The binder covers a surface of NirD, the small subunit of Shewanella nitrite reductase, made of exposed strands, neighboring loops and a short stretch of helix.

Target sequence: MSWINICDEKALPSFGGIAAWIENRAIAIFNLKEQGLFAICNTDPATGVSLLSRGLICELEGDIFVASPLHKQHYSLTNGQCIEDANLSVLLYRVRCENGRVWVQPTSEAIDSLSSGS

Starting minibinder, 92 residues: RYYIIEQVHPRVEIDGDEYVLAISKAIGQDLFMVELQNLTKNPLRIYSDLGNDLPPLTDEQKAAIKKAFDLIKNGASEEEIKEAVKEILKLL

Here is the predicted structure of the unmutated complex.
Amino acid sequence: MSWINICDEKALPSFGGIAAWIENRAIAIFNLKEQGLFAICNTDPATGVSLLSRGLICELEGDIFVASPLHKQHYSLTNGQCIEDANLSVLLYRVRCENGRVWVQPTSEAIDSLSSGS
Amino acid sequence: RYYIIEQVHPRVEIDGDEYVLAISKAIGQDLFMVELQNLTKNPLRIYSDLGNDLPPLTDEQKAAIKKAFDLIKNGASEEEIKEAVKEILKLL
Repeated sequence: MSWINICDEKALPSFGGIAAWIENRAIAIFNLKEQGLFAICNTDPATGVSLLSRGLICELEGDIFVASPLHKQHYSLTNGQCIEDANLSVLLYRVRCENGRVWVQPTSEAIDSLSSGS
Repeated sequence: RYYIIEQVHPRVEIDGDEYVLAISKAIGQDLFMVELQNLTKNPLRIYSDLGNDLPPLTDEQKAAIKKAFDLIKNGASEEEIKEAVKEILKLL
């Protein structure tokens, strides 16, 4: 799996997100400043529509979430789980900043908590 | 090819049905994707210039989608946005 250089770090709004279309997937990338960069699938699984990059960032009980702008569902940026519905989750992607550039690994690898049974 | 995309997501109610859209434009390209969900009636519909596995946009669809995208980006009124979304729906 290769890393894709997608943008300058300055293109990321502080405590906000951008969306990128990479290998037939929309990926949301969030800049939480000192807490780092986070990348998730941009699709809100409650609706199937790609919109999570526009969501509000919230901190709850020591974890960080994005709130869907449509249904107020909260998805963890660290594990992908939805607070409101245990059956909903989002895939996470590896992201890093290197020499002022943002790199994303657009694999379908999910954090173990997102794996589906057979 | 990878694209950075700009998105708008209009939400409109038409005849009692609630619609949500994500309209995506590749930055620096004249390429669009539209995702449409009728929240009261399934299914999700996706049309795209960006992906090989999705139904492509016709020229007429693309023109309507581009118009709606531009209106939303320029801060058009809710009524103008609703009419633009209605035109997209007629073509999908």

The binder's first strand pairs with the backbone of target A19 and W21, while its other strands face the target loops at T47–L51 and P69–H71. All structures and binding outcomes here are computed predictions, not measurements. The starting design is the first running best.

## Trial 1

Binder Q7 hydrogen-bonds to target N42 and S50, R11 touches target L70, and E35 bonds to target S50's backbone. Judge the Q7R/R11L/E35D variant: does binding drop?

Prediction: Yes, it drops sharply. No reliable pose emerges. Lengthening residue 7 and shortening residue 35 may disrupt the hydrogen bonds around target S50.

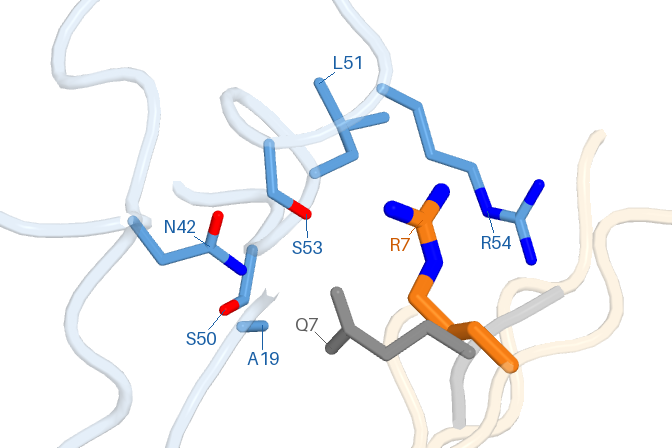
Q7R near target N42 and S50, with the old side chain gray, the new orange and target residues blue. In every panel, a dashed line is a polar contact in that particular model; the text counts only contacts that most of the models share.

## Trial 2

Binder R11 and V20 both rest against target L70. Does binding survive R11Q and V20F intact?

Prediction: No, it weakens. The pose is uncertain, so crowding by the larger phenylalanine is only a guess.

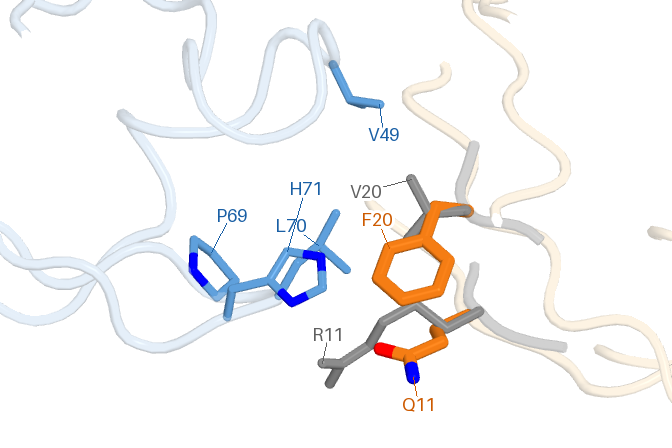
V20F and R11Q near target P69 and L70.

## Trial 3

Binder I5 pairs with target A19 and touches A20, while binder loop residue N52 grazes target N24. Do I5L and N52G reduce binding?

Prediction: No, they increase it, and both join the running best. L5 also reaches target W21, G52's backbone bonds to target N24, and binder Q7 meets target R54. Leucine's shape and glycine's flexibility could each contribute.

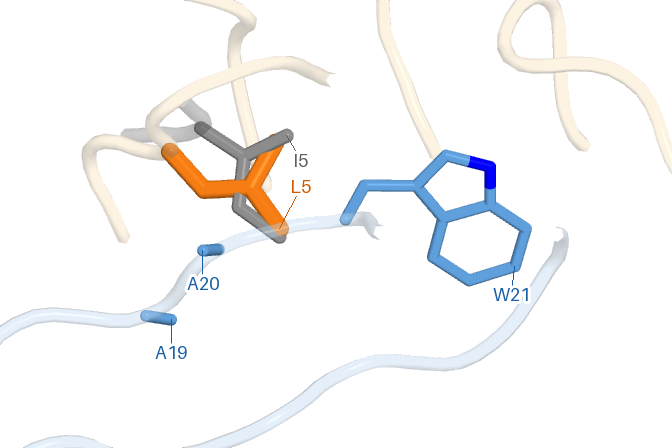
I5L beside target A19, A20 and W21.

## Trial 4

Q37, on the binder's fourth strand, bonds to target T47's backbone and touches V49. Is binding worse or better with Q37K?

Prediction: Much better, and K37 is carried forward. It keeps both contacts and also lies against T47. Lysine's long chain probably covers this loop better while its amine supplies the hydrogen bond.

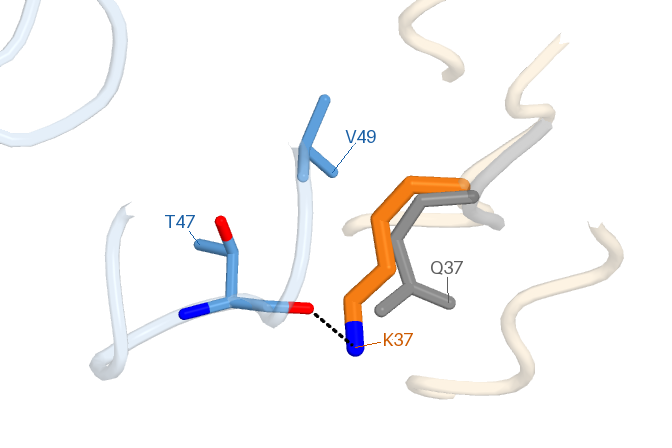
Q37K beside target T47 and V49.

## Trial 5

Binder E35 touches target V49 and bonds to S50's backbone, while binder L50 touches and hydrogen-bonds to target W21. Is E35Q with L50I an upgrade?

Prediction: No, more of a sidegrade, and neither is kept. Q35 reproduces glutamate's contacts, and I50 stays against W21 without the bond.

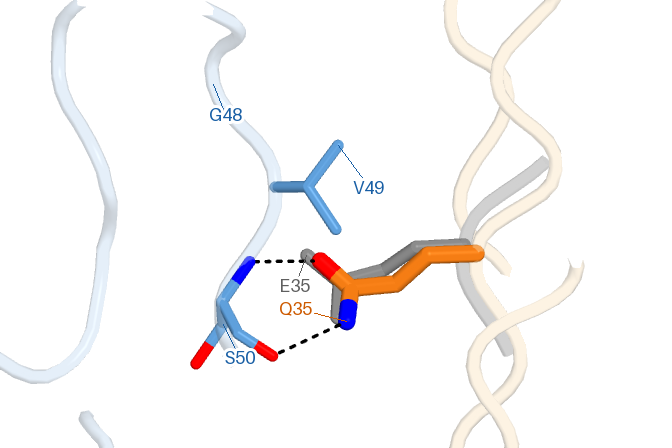
E35Q beside target V49 and S50.

## Trial 6

Binder loop residue H9 lies against target L51, R54 and P69. Judge the H9Y variant: does binding drop?

Prediction: No, it holds steady, and H9 stays. Tyrosine loses L51 but retains R54 and P69, suggesting that either ring serves.

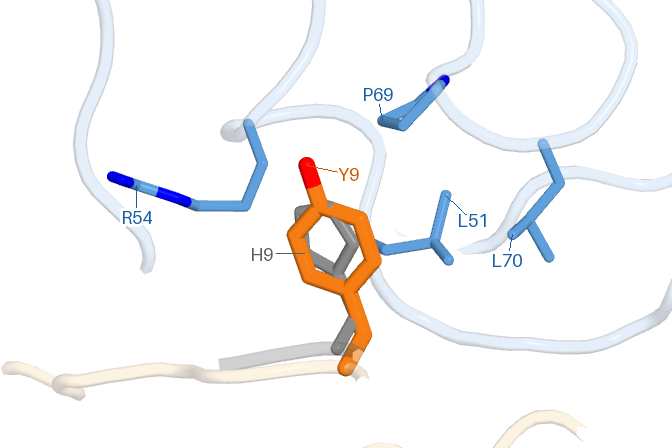
H9Y near target L51, R54 and P69.

## Trial 7

L44, on the binder's fifth strand, covers target G48. Does binding survive L44N intact?

Prediction: No, it weakens greatly. N44 bonds to the backbone of target T47 and G48, but binder K37 loses its T47 bond and H9 leaves target L51. The new polar contacts apparently cannot replace a nonpolar cover over glycine.

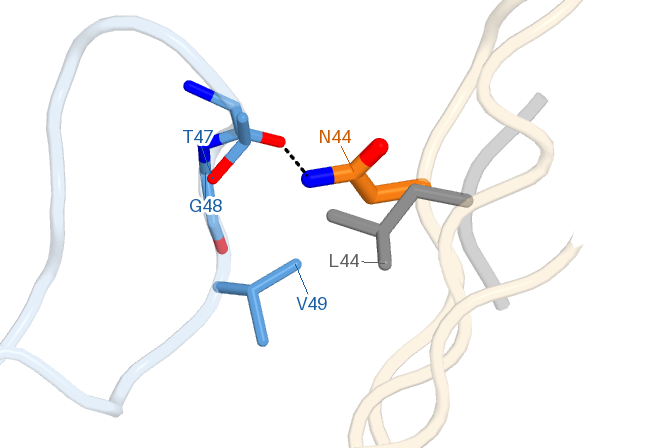
L44N beside target T47 and G48.

## Trial 8

Binder Y2 touches target I4 and I6 and bonds to N5's backbone. Binder L5 meets target A19 and W21, and V20 meets target L70. Do Y2V, L5Y and V20I reduce binding?

Prediction: Yes, they reduce it. V2 loses the N5 bond, Y5 adds one to target N42, and I20 retains L70. With further bonds forming elsewhere, the contacts do not explain the decline.

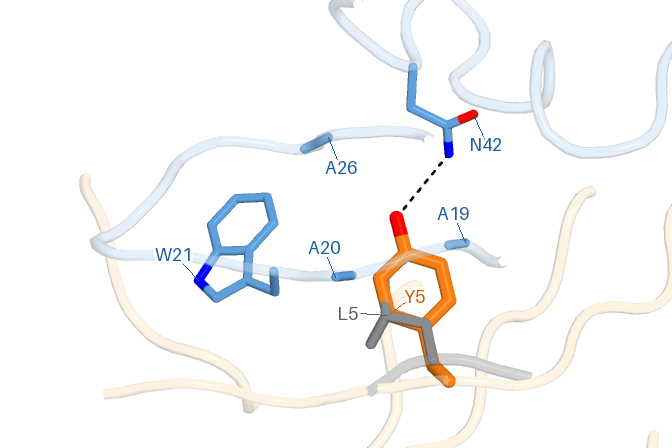
L5Y near target A19, W21 and N42.

## Trial 9

Binder Y2 contacts target I4–I6, binder I4 touches target I6 and I18, and H9 meets target L51, R54 and P69. Is binding worse or better with Y2V, I4L and H9E?

Prediction: Neither; it is about unchanged, and none is kept. V2 retains only target I6, L4 touches target C7 and I18, and E9 forms a salt bridge with R54. Gains and losses may cancel.

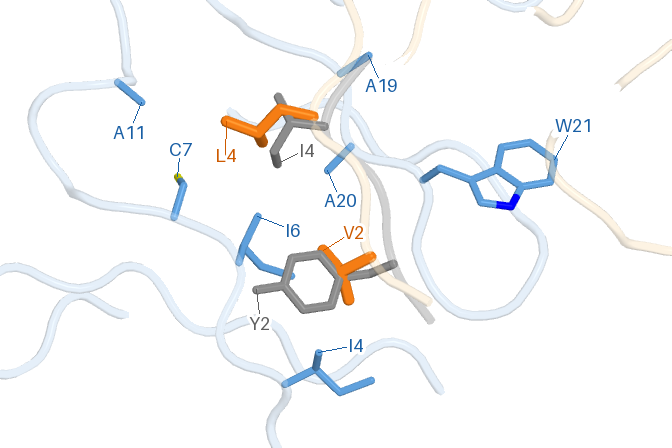
I4L and Y2V near target I4, I6 and C7.

## Trial 10

Binder L5 sits against target A19 and W21, while S48 makes no lasting target contact. Is L5I with S48E an upgrade?

Prediction: No, a large downgrade. The binder shifts, I5 loses W21, and binder L50 and G52 lose their bonds to target W21 and N24. Either isoleucine's branching or the added charge could be responsible.

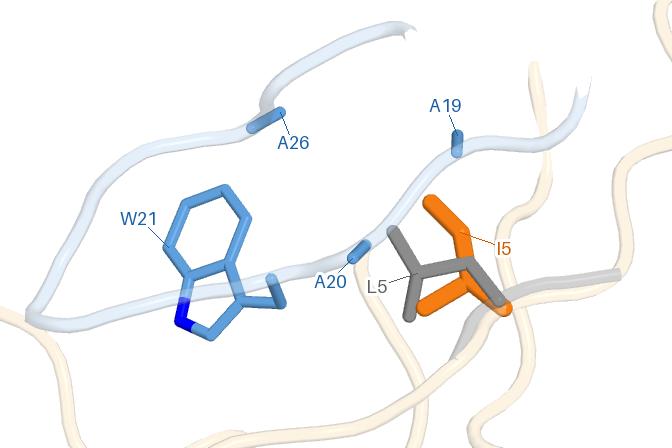
L5I beside target A19 and W21.

## Trial 11

Binder I4 touches target I6 and I18, H9 meets target L51, R54 and P69, and R45 has no consistent target partner. Judge the I4L/H9S/R45Y variant: does binding drop?

Prediction: Yes, it drops steeply. Without a dependable pose, the cause remains unclear.

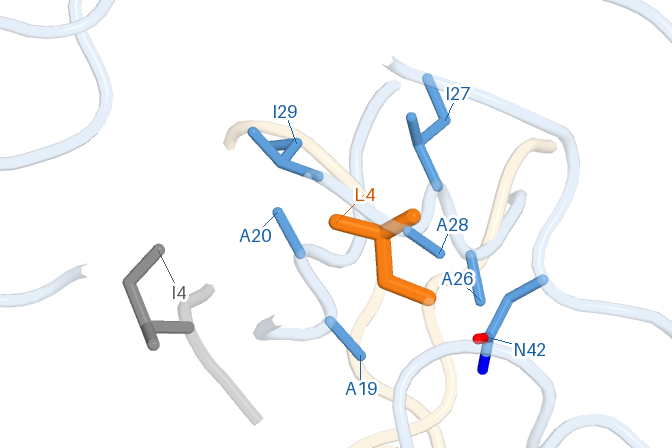
I4L, overlaid on the earlier design's pose, with target A19, A20 and N42.

## Trial 12

Binder Y3 pairs backbones with target W21 and leans against it. Does binding survive Y3V intact?

Prediction: No, it weakens. Both contacts persist, but small valine probably covers tryptophan less fully than an aromatic ring does.

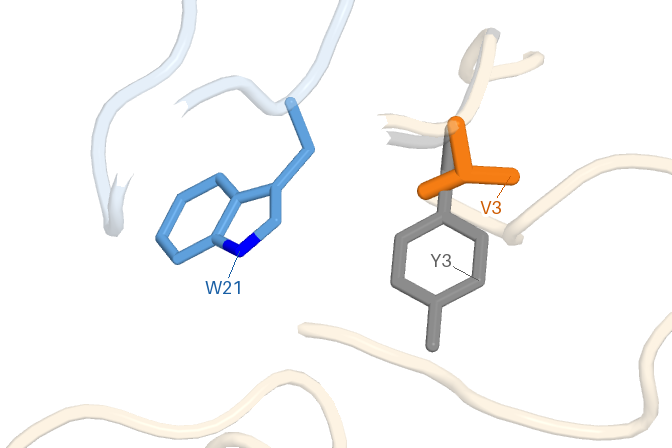
Y3V beside target W21.

## Trial 13

Binder I4 touches target I6 and I18, A22 grazes target V49, and E35 contacts target V49 and S50. Do I4L, A22V and E35Q reduce binding?

Prediction: No, they increase it, and all three enter the running best. L4 adds target C7 and A20, V22 settles against target V49 and L51, and Q35 keeps the S50 backbone bond. Fuller nonpolar packing is a plausible reason, though no mutation is isolated.

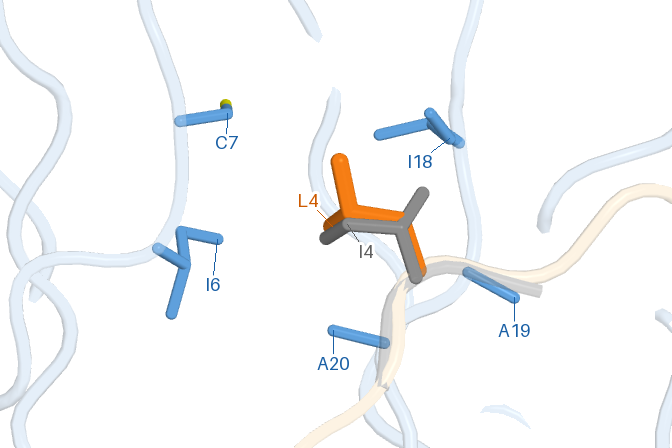
I4L among target I6, C7, I18 and A20.

## Trial 14

Binder R1 brushes target W21 and E23, while L4 nestles among target I6, C7, I18 and A20. Is binding worse or better with R1F and L4E?

Prediction: Worse. F1 gains a backbone bond with E23, but E4 retains only I18. A charge likely suits this nonpolar patch poorly.

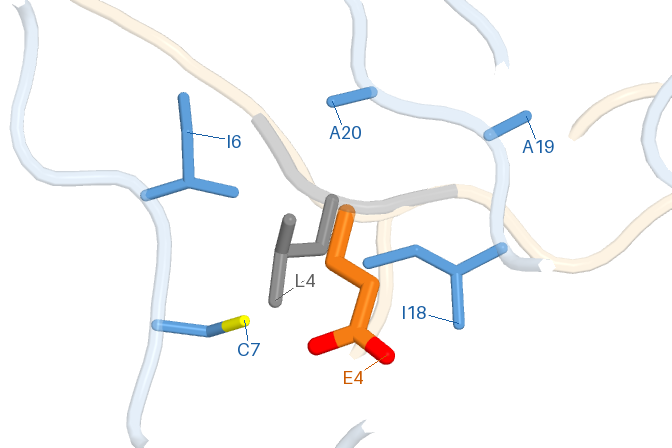
L4E near target I6, C7 and I18.

## Trial 15

Binder H9 touches target L51 and R54, and Q35 bonds to target S50's backbone. Is H9D with Q35I an upgrade?

Prediction: No, a major downgrade. D9 forms a salt bridge with R54, but I35 touches target V49 and S50 without bonding, and binder R11 loses its bond to target L70. The lost hydrogen bonds and histidine packing may outweigh the bridge.

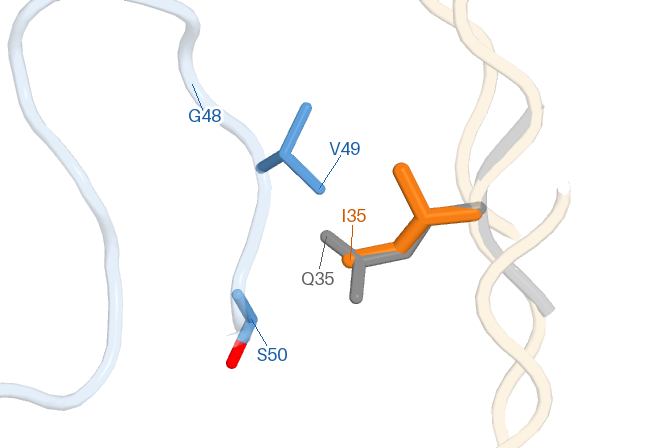
Q35I beside target V49 and S50.

## Trial 16

Binder Q29 has no stable target contact, while Q35 touches and bonds to target S50. Judge the Q29E/Q35E variant: does binding drop?

Prediction: No, it holds steady, and the running best stands. E35 keeps the bond and adds target V49, suggesting that amide and acid both fit.

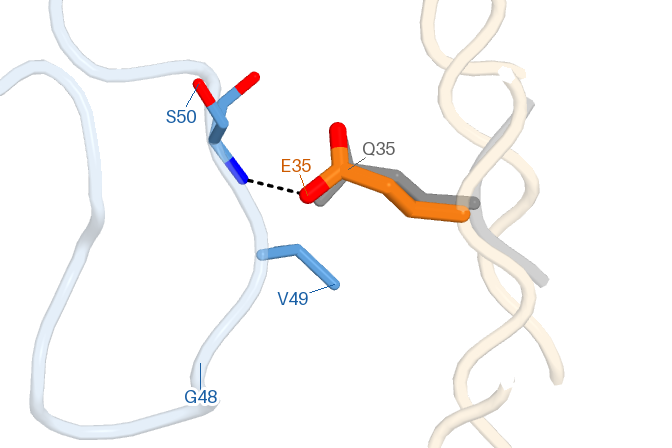
Q35E beside target V49 and S50.

## Trial 17

Binder Y2 contacts target I4–I6 and I22, Y3 lies against target W21, and L44 covers target G48. Does binding survive Y2M, Y3R and L44H intact?

Prediction: No, it weakens severely. M2 loses the bond to target N5, R3 keeps only backbone pairing, and H44 moves to target V49. Binder L50 and G52 also lose their bonds. Poorer cover of W21 and G48 may contribute.

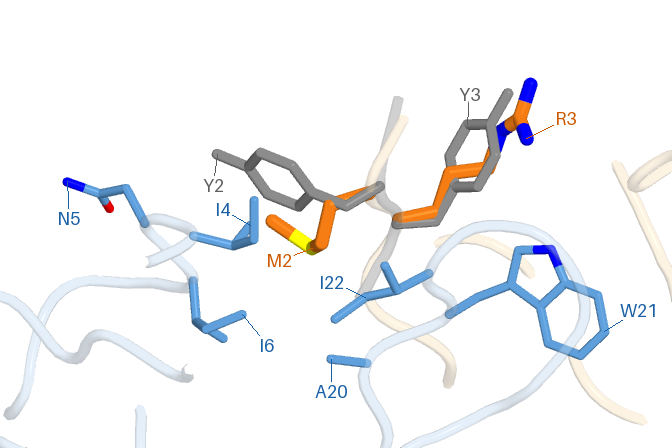
Y2M and Y3R near target I6, W21 and I22.

## Trial 18

Binder H9 rests on target L51 and R54. Does H9E alone reduce binding?

Prediction: No, binding holds, though E9 is not kept. Its salt bridge with R54 may offset the lost L51 contact.

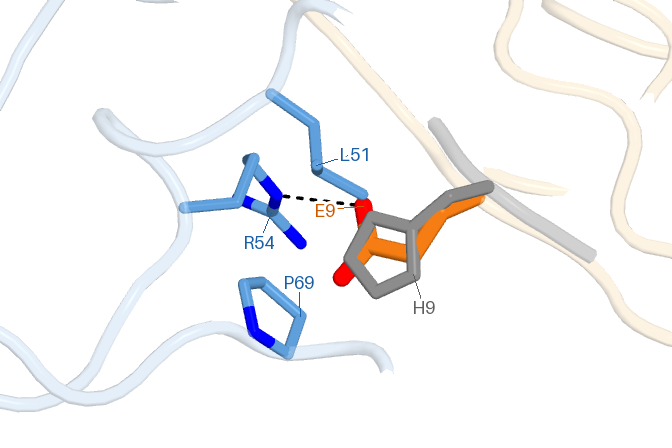
H9E near target L51, R54 and P69.

## Trial 19

Binder H9 touches target L51 and R54, and L44 covers target G48. Is binding worse or better with H9E and L44E?

Prediction: Worse. E9 again bridges to R54, while E44 hardly reaches G48. Since H9E alone changes little, losing leucine's cover is the likely cost.

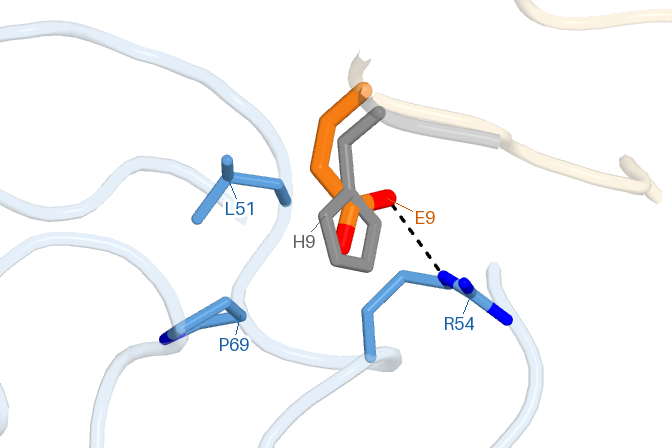
H9E with target L51, R54 and P69.

## What the target wants

The overall best comes from trial 13. It carries I4L, I5L, A22V, E35Q, Q37K and N52G, has a confidently modeled interface, and is predicted to bind far better than the start.

Final sequence: RYYLLEQVHPRVEIDGDEYVLVISKAIGQDLFMVQLKNLTKNPLRIYSDLGGDLPPLTDEQKAAIKKAFDLIKNGASEEEIKEAVKEILKLL

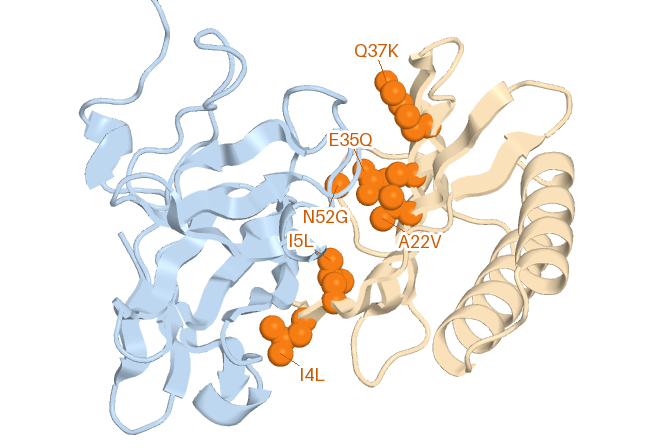
The final complex, with the target pale blue, the binder pale orange and side chains that differ from the start as orange spheres.

Along the target's strands, the predictions favor backbone pairing supported by aromatic and nonpolar side chains: binder Y3 and L5 against target W21, and L4 among target I6, C7, I18 and A20. Binder Y2, L50 and G52 add hydrogen bonds nearby, though their individual worth is untested.

At the target's T47–L51 loop, the clearest predicted preferences are lysine at binder position 37 and leucine at 44. The best design also places V22 against this loop and bonds to target S50 through Q7 and Q35, with glutamate a comparable choice at 35. Binder position 9 tolerates histidine, tyrosine or glutamate.

The predictions argue against polar replacements at binder position 44 and valine at 3. Less certainly, because other mutations accompany them, they disfavor an acid at 4, phenylalanine at 20, and aspartate or isoleucine at 35. An added hydrogen bond or salt bridge is no assurance of better predicted binding when it costs existing packing.